# Shaping an antibody against a CBS domain protein

The surface that this antibody covered was a patchwork of strands, loops and a little helix, where charged side chains lay among hydrophobic ones. It belonged to a CBS domain-containing protein from a Candidatus Bathyarchaeota archaeon. Every structure and outcome we will discuss was computed, and none was measured.

Here was the target: MEIRKIMVKKVKTVPMDTSVQKAVKIMNKNRINCLVVTYDERIAGIITERDLLERVLEKGKDPKETAVSEIMTRQVLVGKPTMELVEASKFMFEKKVKKLPIMEKNRLVGIVTLTDIARATCVDEETMKLIKQLSNMHTV

And here was the starting antibody Fv: VH: EVQLVESGGGLVQPGGSLRLSCAASGFTLSSYAIHWVRQAPGKGLEWVASINTGGGKIYYADSVKGRFTISADTSKNTAYLQMNSLRAEDTAVYYCAREDPELFPYPFGYWGQGTLVTVSS VL: DIQMTQSPSSLSASVGDRVTITCRASQSIGQFLAWYQQKPGKAPKLLIYSASTLQSGVPSRFSGSRSGTDFTLTISSLQPEDFATYYCQQVYYANNITFGQGTKVEIK

Co-folded model of the target and the binder:
């Protein structure tokens, strides 16, 4: 089964010049803990709740005057929609990433999580608990 | 090895037309953004046009909008700049450049050697 | 449109000199600035991207920095091969890419 079948295709994104305050409002409205930052419809980076803590609040930056491009994590790890679920999960585990943007022909076409892959593989309930526990561990 | 080779420059009269080619090798054009940048004799660099072949986005500088058309033929791995209604101020060396998608914010990491366009009576 | 004002337009320097070239953006562009070197008859060569990151293969004597909308290219000890024209470039918006006017570095 290819990642295309399970990936979230309607990815919430913001342009690079979006203020941190506006980005946080979008994250809260959509109940999401990360936001993809784009440049000309291509991935430029990702901002997470941890980025907001470390790079905005801890540094004392004004959320109204700080653009997301100034504090985002530049995402260099992407997947293709043709990746198999096992291939993608192995890649994400080895690279210690919880979320994988999916690119096709220089365009962002989706995003997938380890939890999404686990649900799609029809694993038993005990294995699902373990996967959910691992996905809730605080790593970047 | 990534290479870009421009061709199609030459002498043309004002009001005339010319098509420049940017032949790409060492990479597949369909996955990259290509830019045209020109330089008038003794002058600085001026961005002219861009095409993102993956997303189909095309942009033009105001100085050429409506007169120039950027395109790509992925089967020939070649980008084109169709230049119409040429003016004396369009006289320049025309470079094509490719972004480096591994580097943010997508600098122009690869350039051709340029082709000279002279617009004169 | 975002204007890039580059200064000086030219300078004369000797081998071993510290050379500083500046660009000022007409609005905030974050770190969305690159520096290029161009020798006569040749295509531009990328030196620095993201305001301060050296491109692979560029000597460490080149450095870039940002203070607000002011950007600086520094050559710590000028070498004979560094006599060239230098351009800054902003790429903040994909539909409005602009270069500075250039700085010619000449032998004193």
């Amino acid at each position: 089964m290819e990642i295309r079948k399970i990936m979230v295709k309607k990815v919430k994104t913001v342009p690079m010049d979006t203020s941190v305050q506006k980005a946080v409002k979008i994250m809260n409205k959509n109940r999401i803990n990360c936001l993809v930052v784009t440049y000309d419809e291509r991935i430029a980076g990702i901002i997470t709740e941890r980025d907001l803590l470390e790079r905005v609040l801890e540094k004392g930056k004004d959320p109204k005057e700080t653009a997301v491009s100034e504090i985002m994590t530049r995402q260099v790890l992407v997947g293709k929609p043709t990746m198999e679920l096992v291939e993608a999960s192995k890649f994400m585990f080895e690279k210690k990433v919880k979320k994988l943007p999916i690119m096709e022909k220089n365009r962002l076409v989706g995003i997938v999580t380890l939890t999404d892959i686990a649900r799609a593989t029809c694993v038993d309930e005990e294995t699902m608990k373990l996967i959910k526990q691992l996905s809730n561990m605080h790593t970047v | 090895e990534v290479q870009l080779v421009e061709s199609g420059g030459g002498l043309v009269q004002p009001g005339g037309s010319l098509r420049l080619s940017c032949a790409a090798s060492g990479f597949t054009l369909s996955s990259y953004a290509i830019h045209w940048v020109r330089q008038a004799p003794g002058k600085g660099l001026e961005w002219v046009a861009s095409i993102n072949t993956g997303g189909g986005k095309i942009y033009y500088a105001d100085s050429v909008k409506g007169r120039f058309t950027i395109s790509a033929d992925t089967s020939k791995n070649t980008a084109y700049l169709q230049m119409n209604s040429l003016r004396a101020e369009d006289t320049a060396v025309y470079y094509c450049a490719r972004e480096d998608p591994e580097l943010f914010p997508y600098p122009f990491g690869y350039w051709g050697q340029g082709t000279l366009v002279t617009v004169s009576s | 449109d975002i204007q890039m004002t580059q200064s000086p337009s030219s300078l004369s320097a000797s081998v071993g000199d510290r050379v500083t070239i500046t660009c000022r953006a007409s609005q905030s562009i974050g770190q969305f600035l690159a520096w290029y070197q161009q020798k006569p008859g040749k295509a531009p060569k990328l030196l620095i991207y993201s305001a301060s990151t050296l491109q692979s293969g560029v000597p460490s004597r080149f450095s870039g920095s940002r203070s607000g909308t002011d950007f600086t290219l520094t050559i710590s000890s000028l070498q004979p091969e560094d006599f060239a024209t230098y351009y800054c470039q902003q790429v903040y918006y994909a539909n409005n890419i602009t270069f500075g006017q250039g700085t010619k570095v000449e032998i004193k």

Binder residues carry HC for heavy chain or LC for light chain, and all others are the target's. Numbering is sequential along each chain, not by an antibody scheme.

At the start, HC Phe104 and HC Tyr106 lay against the target, while HC Lys57 and HC Glu99 formed salt bridges with Glu41 and Arg42, respectively. A script chose the swaps and made each trial on the best design so far, which I'll call the current lead.

## 1. HC A33Q

We began in CDR-H1, where HC Ala33 only grazed Arg42 and Asn106. With glutamine there, the binder was predicted to hold the target much as the starting design did.

The longer side chain also brushed Asp40 but made no firm contact, and HC Asn52 lost its hydrogen bond to Asn106. Extra reach apparently bought little, and alanine stayed.

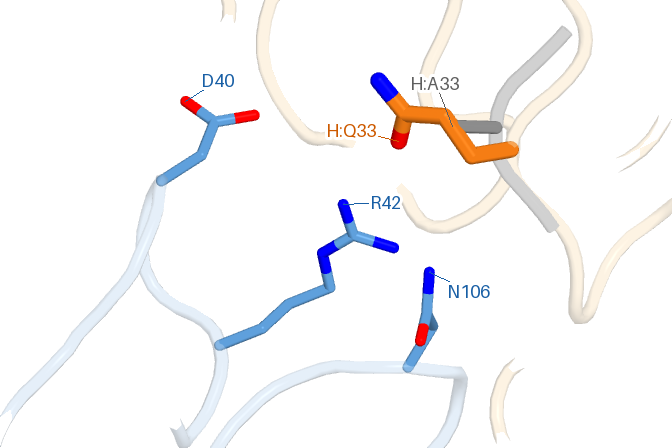
HC A33Q, with the old side chain gray, the new one orange, and target Asp40, Arg42 and Asn106 blue. Throughout, dashed lines are the polar contacts of just the one model drawn; some don't hold up in repeat predictions, and the text doesn't count them.

## 2. HC Y106W and LC A94G

In CDR-H3, HC Tyr106 rested against Tyr39 and Arg42 and hydrogen-bonded to the backbone of Ile43. In CDR-L3, LC Ala94 touched Tyr39 and Asp40. Once both swaps were made, the predicted grip was far looser than the current lead's.

No reliable pose emerged. Tryptophan lacks tyrosine's hydroxyl, and glycine gives up a methyl group while freeing the backbone, so either could have hurt. Both were dropped.

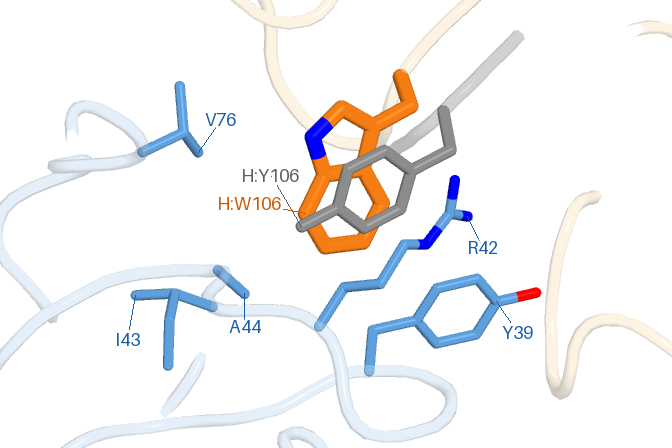
HC Y106W among target Tyr39, Arg42, Ile43, Ala44 and Val76.

## 3. HC Y106E

Next, glutamate replaced that same tyrosine, with its contacts to Tyr39, Arg42 and Ile43. Taken alone, this variant was expected to bind far less tightly than the current lead.

Again the binder could not be placed with confidence. You might imagine an acid pairing with Arg42, but any such attraction probably could not repay the loss of a broad ring and its hydrogen bond. Tyrosine remained.

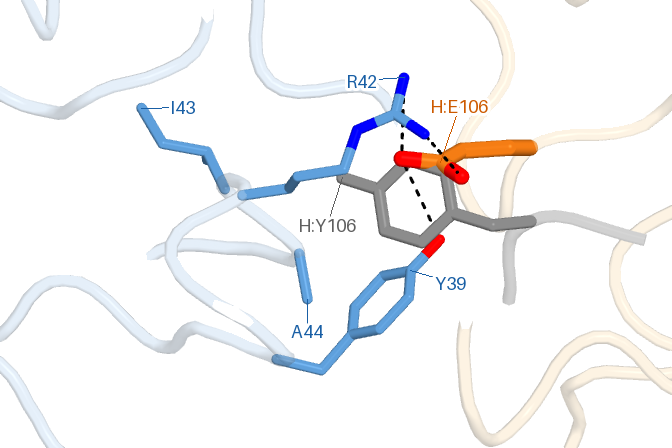
HC Y106E beside target Tyr39, Arg42, Ile43 and Ala44.

## 4. HC G55Y

Over in CDR-H2, HC Gly55 made only glancing contact with Lys105 and Arg107. The tyrosine mutant was predicted to bind more avidly, and it became the current lead.

The new ring settled against Arg42 and Asn106, and the pose shifted. The backbone of HC Gly54 replaced HC Asn52 as hydrogen-bond partner to Asn106. The likely benefit was a side chain covering surface that glycine had left open.

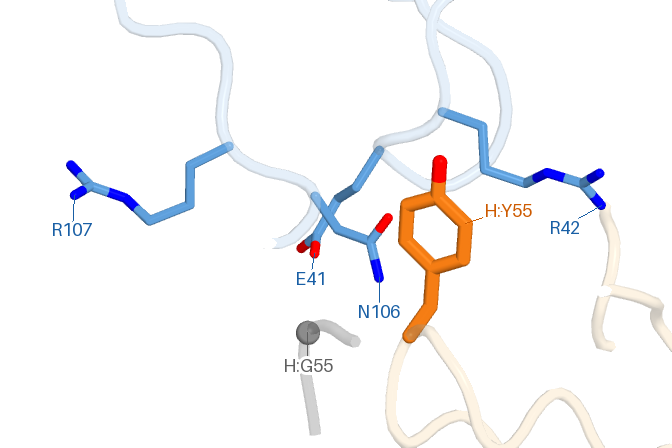
HC G55Y with target Glu41, Arg42, Asn106 and Arg107.

## 5. HC Y55L

Now HC Tyr55, lying against Arg42 and Asn106, was swapped for leucine. In sum, predicted binding moved in neither direction.

Leucine leaned on the same residues, suggesting that this site rewarded bulk without requiring a ring or hydroxyl. The current lead kept tyrosine.

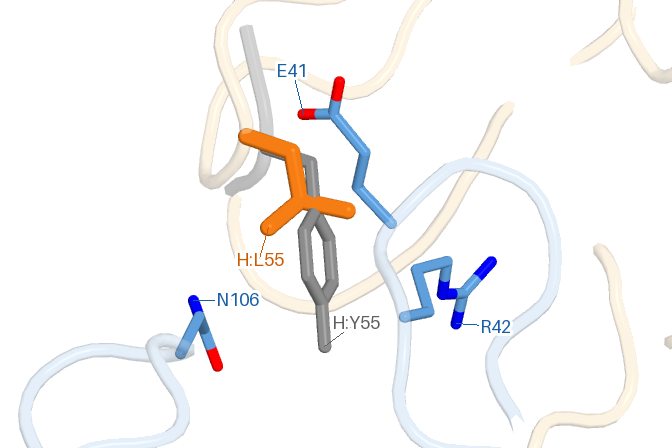
HC Y55L near target Glu41, Arg42 and Asn106.

## 6. HC F108P and LC Y92K

HC Phe108, in CDR-H3, had no lasting contact with the target, while LC Tyr92, in CDR-L3, lay on Met16 and Asp17. As for this pair of swaps, the computed binding roughly matched the current lead's.

Lysine kept those contacts and added a salt bridge to Asp17, while HC Pro108 stayed off the target. Elsewhere, HC Phe104 gained contact with Met16, and Tyr39 traded LC Phe32 for HC Pro105. Gains and losses may have cancelled, and neither swap was kept.

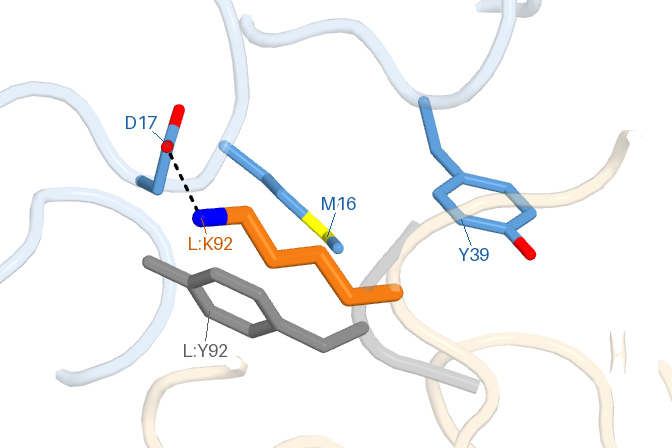
LC Y92K with target Met16, Asp17 and Tyr39.

## 7. HC Y55M

We returned to HC Tyr55 and its neighbours Arg42 and Asn106. Once methionine was in place, the modelled grip was about as tight as the current lead's.

The flexible chain lay along Glu41 and Arg42. Covering Arg42, as tyrosine and leucine also did, was plausibly what counted. Tyrosine again stayed.

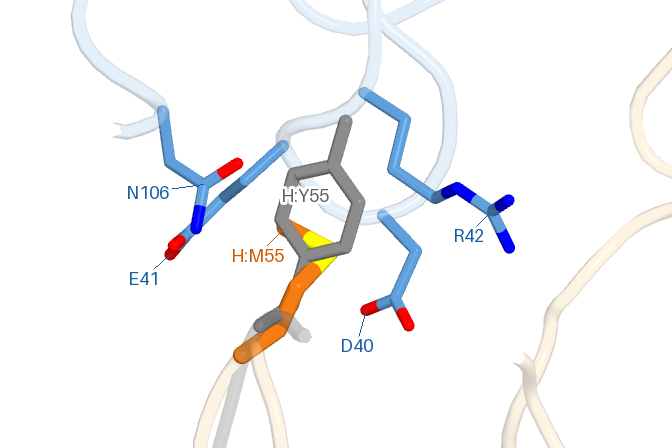
HC Y55M amid target Asp40, Glu41, Arg42 and Asn106.

## 8. LC G30Y and LC Q31D

In CDR-L1, LC Gly30 had no regular partner on the target, and LC Gln31 just skimmed Glu70. Taken as a pair, these swaps were predicted to tighten binding, and both entered the current lead.

LC Tyr30 rested against Glu70, and LC Asp31 formed a salt bridge with Arg74. Added surface and complementary charge were both plausible contributors, but neither swap was tried alone, so I can't divide the credit.

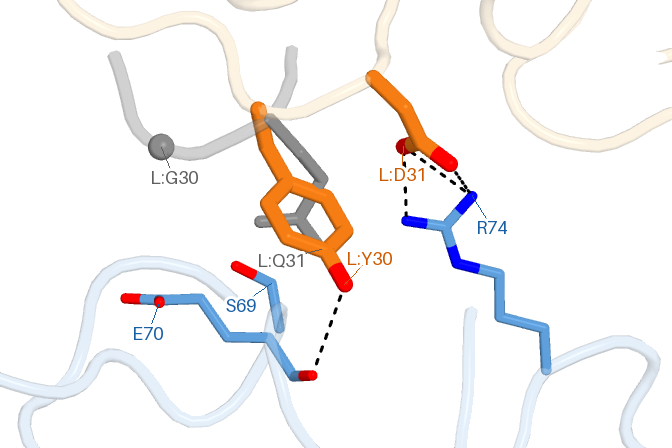
LC G30Y and LC Q31D with target Ser69, Glu70 and Arg74.

## 9. LC F32L

Next door, LC Phe32 sat against Met16 and Tyr39. The leucine mutant was expected to bind more avidly than the current lead, and it was carried forward.

Leucine kept Met16 and let go of Tyr39. Meanwhile, Asp17 gained packing from LC Tyr30 and a hydrogen bond from LC Tyr92. Perhaps the smaller hydrophobic side chain let its neighbours settle closer, which is a reason to look beyond the swapped residue.

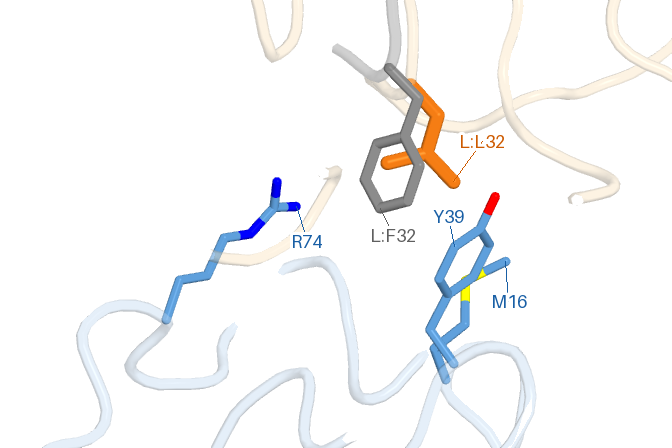
LC F32L beside target Met16, Tyr39 and Arg74.

## 10. HC P105Y

HC Pro105 sat between HC Phe104 and HC Tyr106, scarcely reaching Arg74. With tyrosine in its place, the direction of predicted binding was steeply downward.

The ring did meet Met16, Met72 and Arg74. But HC Phe104 lost Tyr39, LC Tyr92 lost Met16, and LC Ser50 lost its hydrogen bond to Arg74. Proline probably held the loop in a useful shape, or tyrosine crowded its neighbours. Proline was retained.

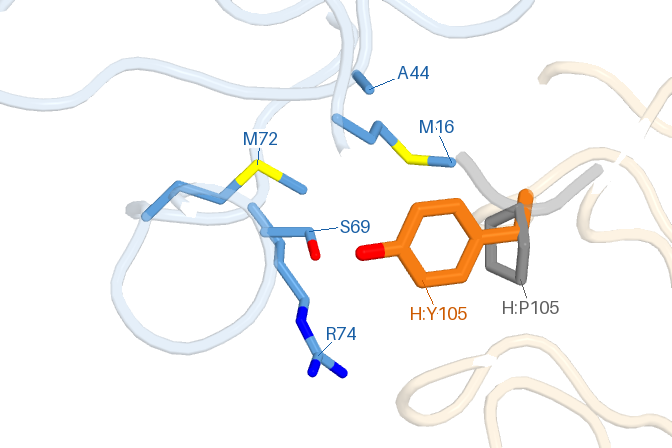
HC P105Y among target Met16, Ala44, Ser69, Met72 and Arg74.

## 11. LC Y92K

This swap now came by itself, at a point when LC Tyr92 touched Met16 and hydrogen-bonded to Asp17. On this binder, lysine was predicted to serve about as well as tyrosine.

This time it made no salt bridge and merely brushed Met16 and Tyr39. New contacts elsewhere, including LC Tyr30 with Met16 and HC Tyr55 with Glu41, may have compensated. The current lead stood.

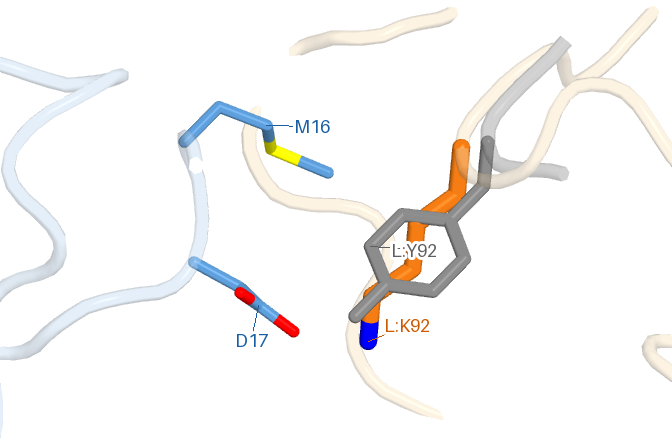
LC Y92K near target Met16 and Asp17.

## 12. HC Y55L

HC Tyr55 still lay against Arg42 and Asn106, now with the revised light chain alongside. Once leucine was swapped in, the binder was expected to grip about as tightly as the current lead.

Leucine covered the same residues plus Arg107. Asn106 gained hydrogen bonds from HC Asn52 and the HC Ser31 backbone, while LC Ala94 lost its backbone bond to Tyr39. The position again seemed tolerant, and tyrosine remained.

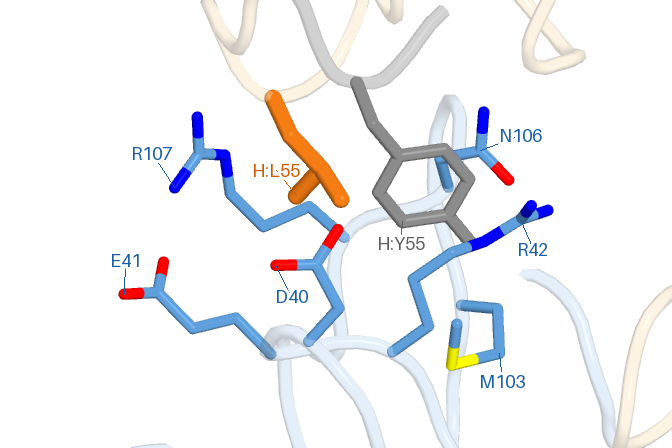
HC Y55L with target Asp40, Glu41, Arg42, Met103, Asn106 and Arg107.

## 13. HC K57R and LC V91F

HC Lys57, in CDR-H2, formed salt bridges with Asp40 and Glu41. LC Val91, in CDR-L3, hydrogen-bonded to Tyr39 through its backbone. Taken together, the swaps gave a variant predicted to bind far less tightly than the current lead.

Those interactions survived, yet Asp17 lost its contacts with LC Tyr30 and LC Tyr92, and Arg74 lost its bond to LC Ser50. A bulky phenylalanine might have displaced the light-chain loops, though arginine could not be cleared. Neither was kept.

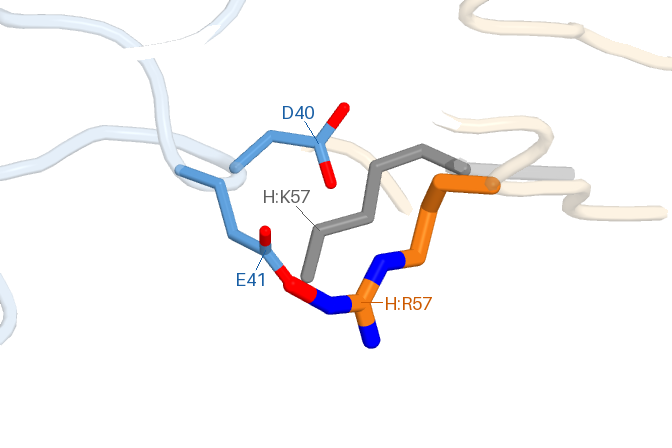
HC K57R beside target Asp40 and Glu41, with the old binder laid onto the new pose.

## 14. HC E99D and HC P105S

Both swaps fell in CDR-H3, where HC Glu99 paired with Arg42 and HC Pro105 lightly touched Arg74. The double mutant was expected to bind far less avidly than the current lead and was set aside.

Aspartate preserved the salt bridge, while serine found no steady partner. HC Phe104, LC Ser50 and LC Tyr92 lost the same contacts as in trial 10. That echo pointed toward the missing proline, although the shorter acid may have contributed.

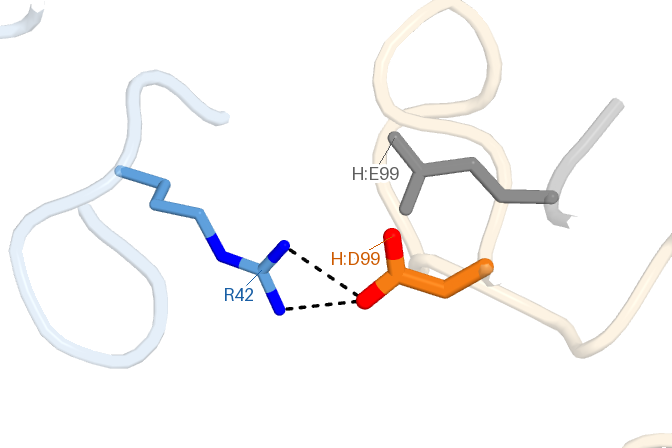
HC E99D with target Arg42.

## 15. HC F104L

HC Phe104 nestled among Met16, Tyr39, Ala44, Met72 and Arg74. To sum up the leucine swap, computed binding went sharply down.

Leucine kept Ala44 and Arg74, even adding a backbone hydrogen bond to the latter, but it gave up the rest, and LC Tyr92 lost Met16. This hollow seemed to need the size and flat face of a ring as well as hydrophobicity. Phenylalanine stayed.

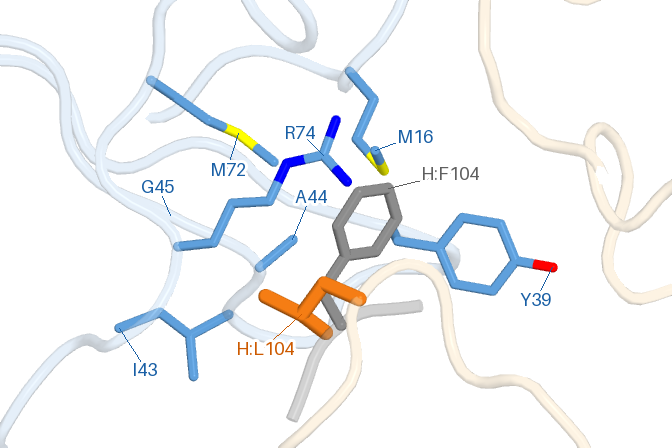
HC F104L among target Met16, Tyr39, Ala44, Met72 and Arg74.

## 16. HC unchanged, LC V91M

LC Val91 met the target through its backbone hydrogen bond to Tyr39. As for methionine here, predicted binding was about level with the current lead's, so valine remained.

The bond persisted, as it could with many side chains. Flexible methionine may have fitted more easily than phenylalanine, but the second swap in trial 13 left that uncertain.

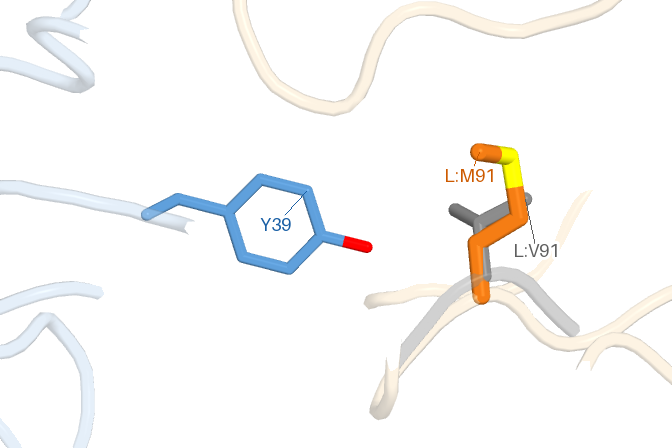
LC V91M beside target Tyr39.

## What this target asked of a binder

The best design overall came from trial 9 and carried HC G55Y, LC G30Y, LC Q31D and LC F32L. It was predicted to bind far better than the start, with a confidently modelled interface.

Here was its sequence: VH: EVQLVESGGGLVQPGGSLRLSCAASGFTLSSYAIHWVRQAPGKGLEWVASINTGYGKIYYADSVKGRFTISADTSKNTAYLQMNSLRAEDTAVYYCAREDPELFPYPFGYWGQGTLVTVSS VL: DIQMTQSPSSLSASVGDRVTITCRASQSIYDLLAWYQQKPGKAPKLLIYSASTLQSGVPSRFSGSRSGTDFTLTISSLQPEDFATYYCQQVYYANNITFGQGTKVEIK

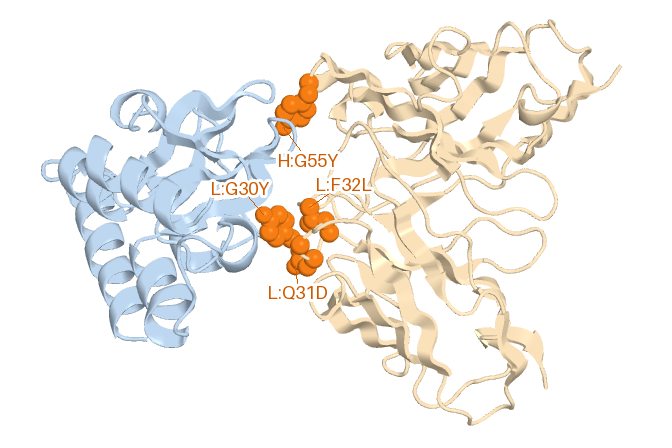
The whole final complex, with the target pale blue, the binder pale orange and side chains that differ from the start as orange spheres.

So what did the predictions favor? At the centre, they favored an intact CDR-H3: HC Phe104 filling the hollow by Met16 and Met72, HC Tyr106 covering Tyr39 and Arg42 while bonding to Ile43, and HC Pro105 probably bracing them.

Around that core, the favored design matched charges, with HC Lys57 facing Asp40 and Glu41, HC Glu99 facing Arg42, and LC Asp31 facing Arg74. That last acid was only tested together with LC Tyr30, which ended up against Asp17, Ala67 and Glu70. HC position 55 preferred a sizeable side chain over Arg42, whether tyrosine, leucine or methionine, while LC position 32 preferred leucine to phenylalanine against Met16. CDR-L3 held Tyr39 through backbone bonds and tolerated methionine at LC position 91 or lysine at LC position 92.

The predictions argued against shrinking HC Phe104, putting an acid in place of HC Tyr106, or replacing HC Pro105 with a large ring. They also disfavored the pairs in trials 2, 13 and 14, without singling out either partner. Above all, they favored new contacts at the rim that left the aromatic core undisturbed.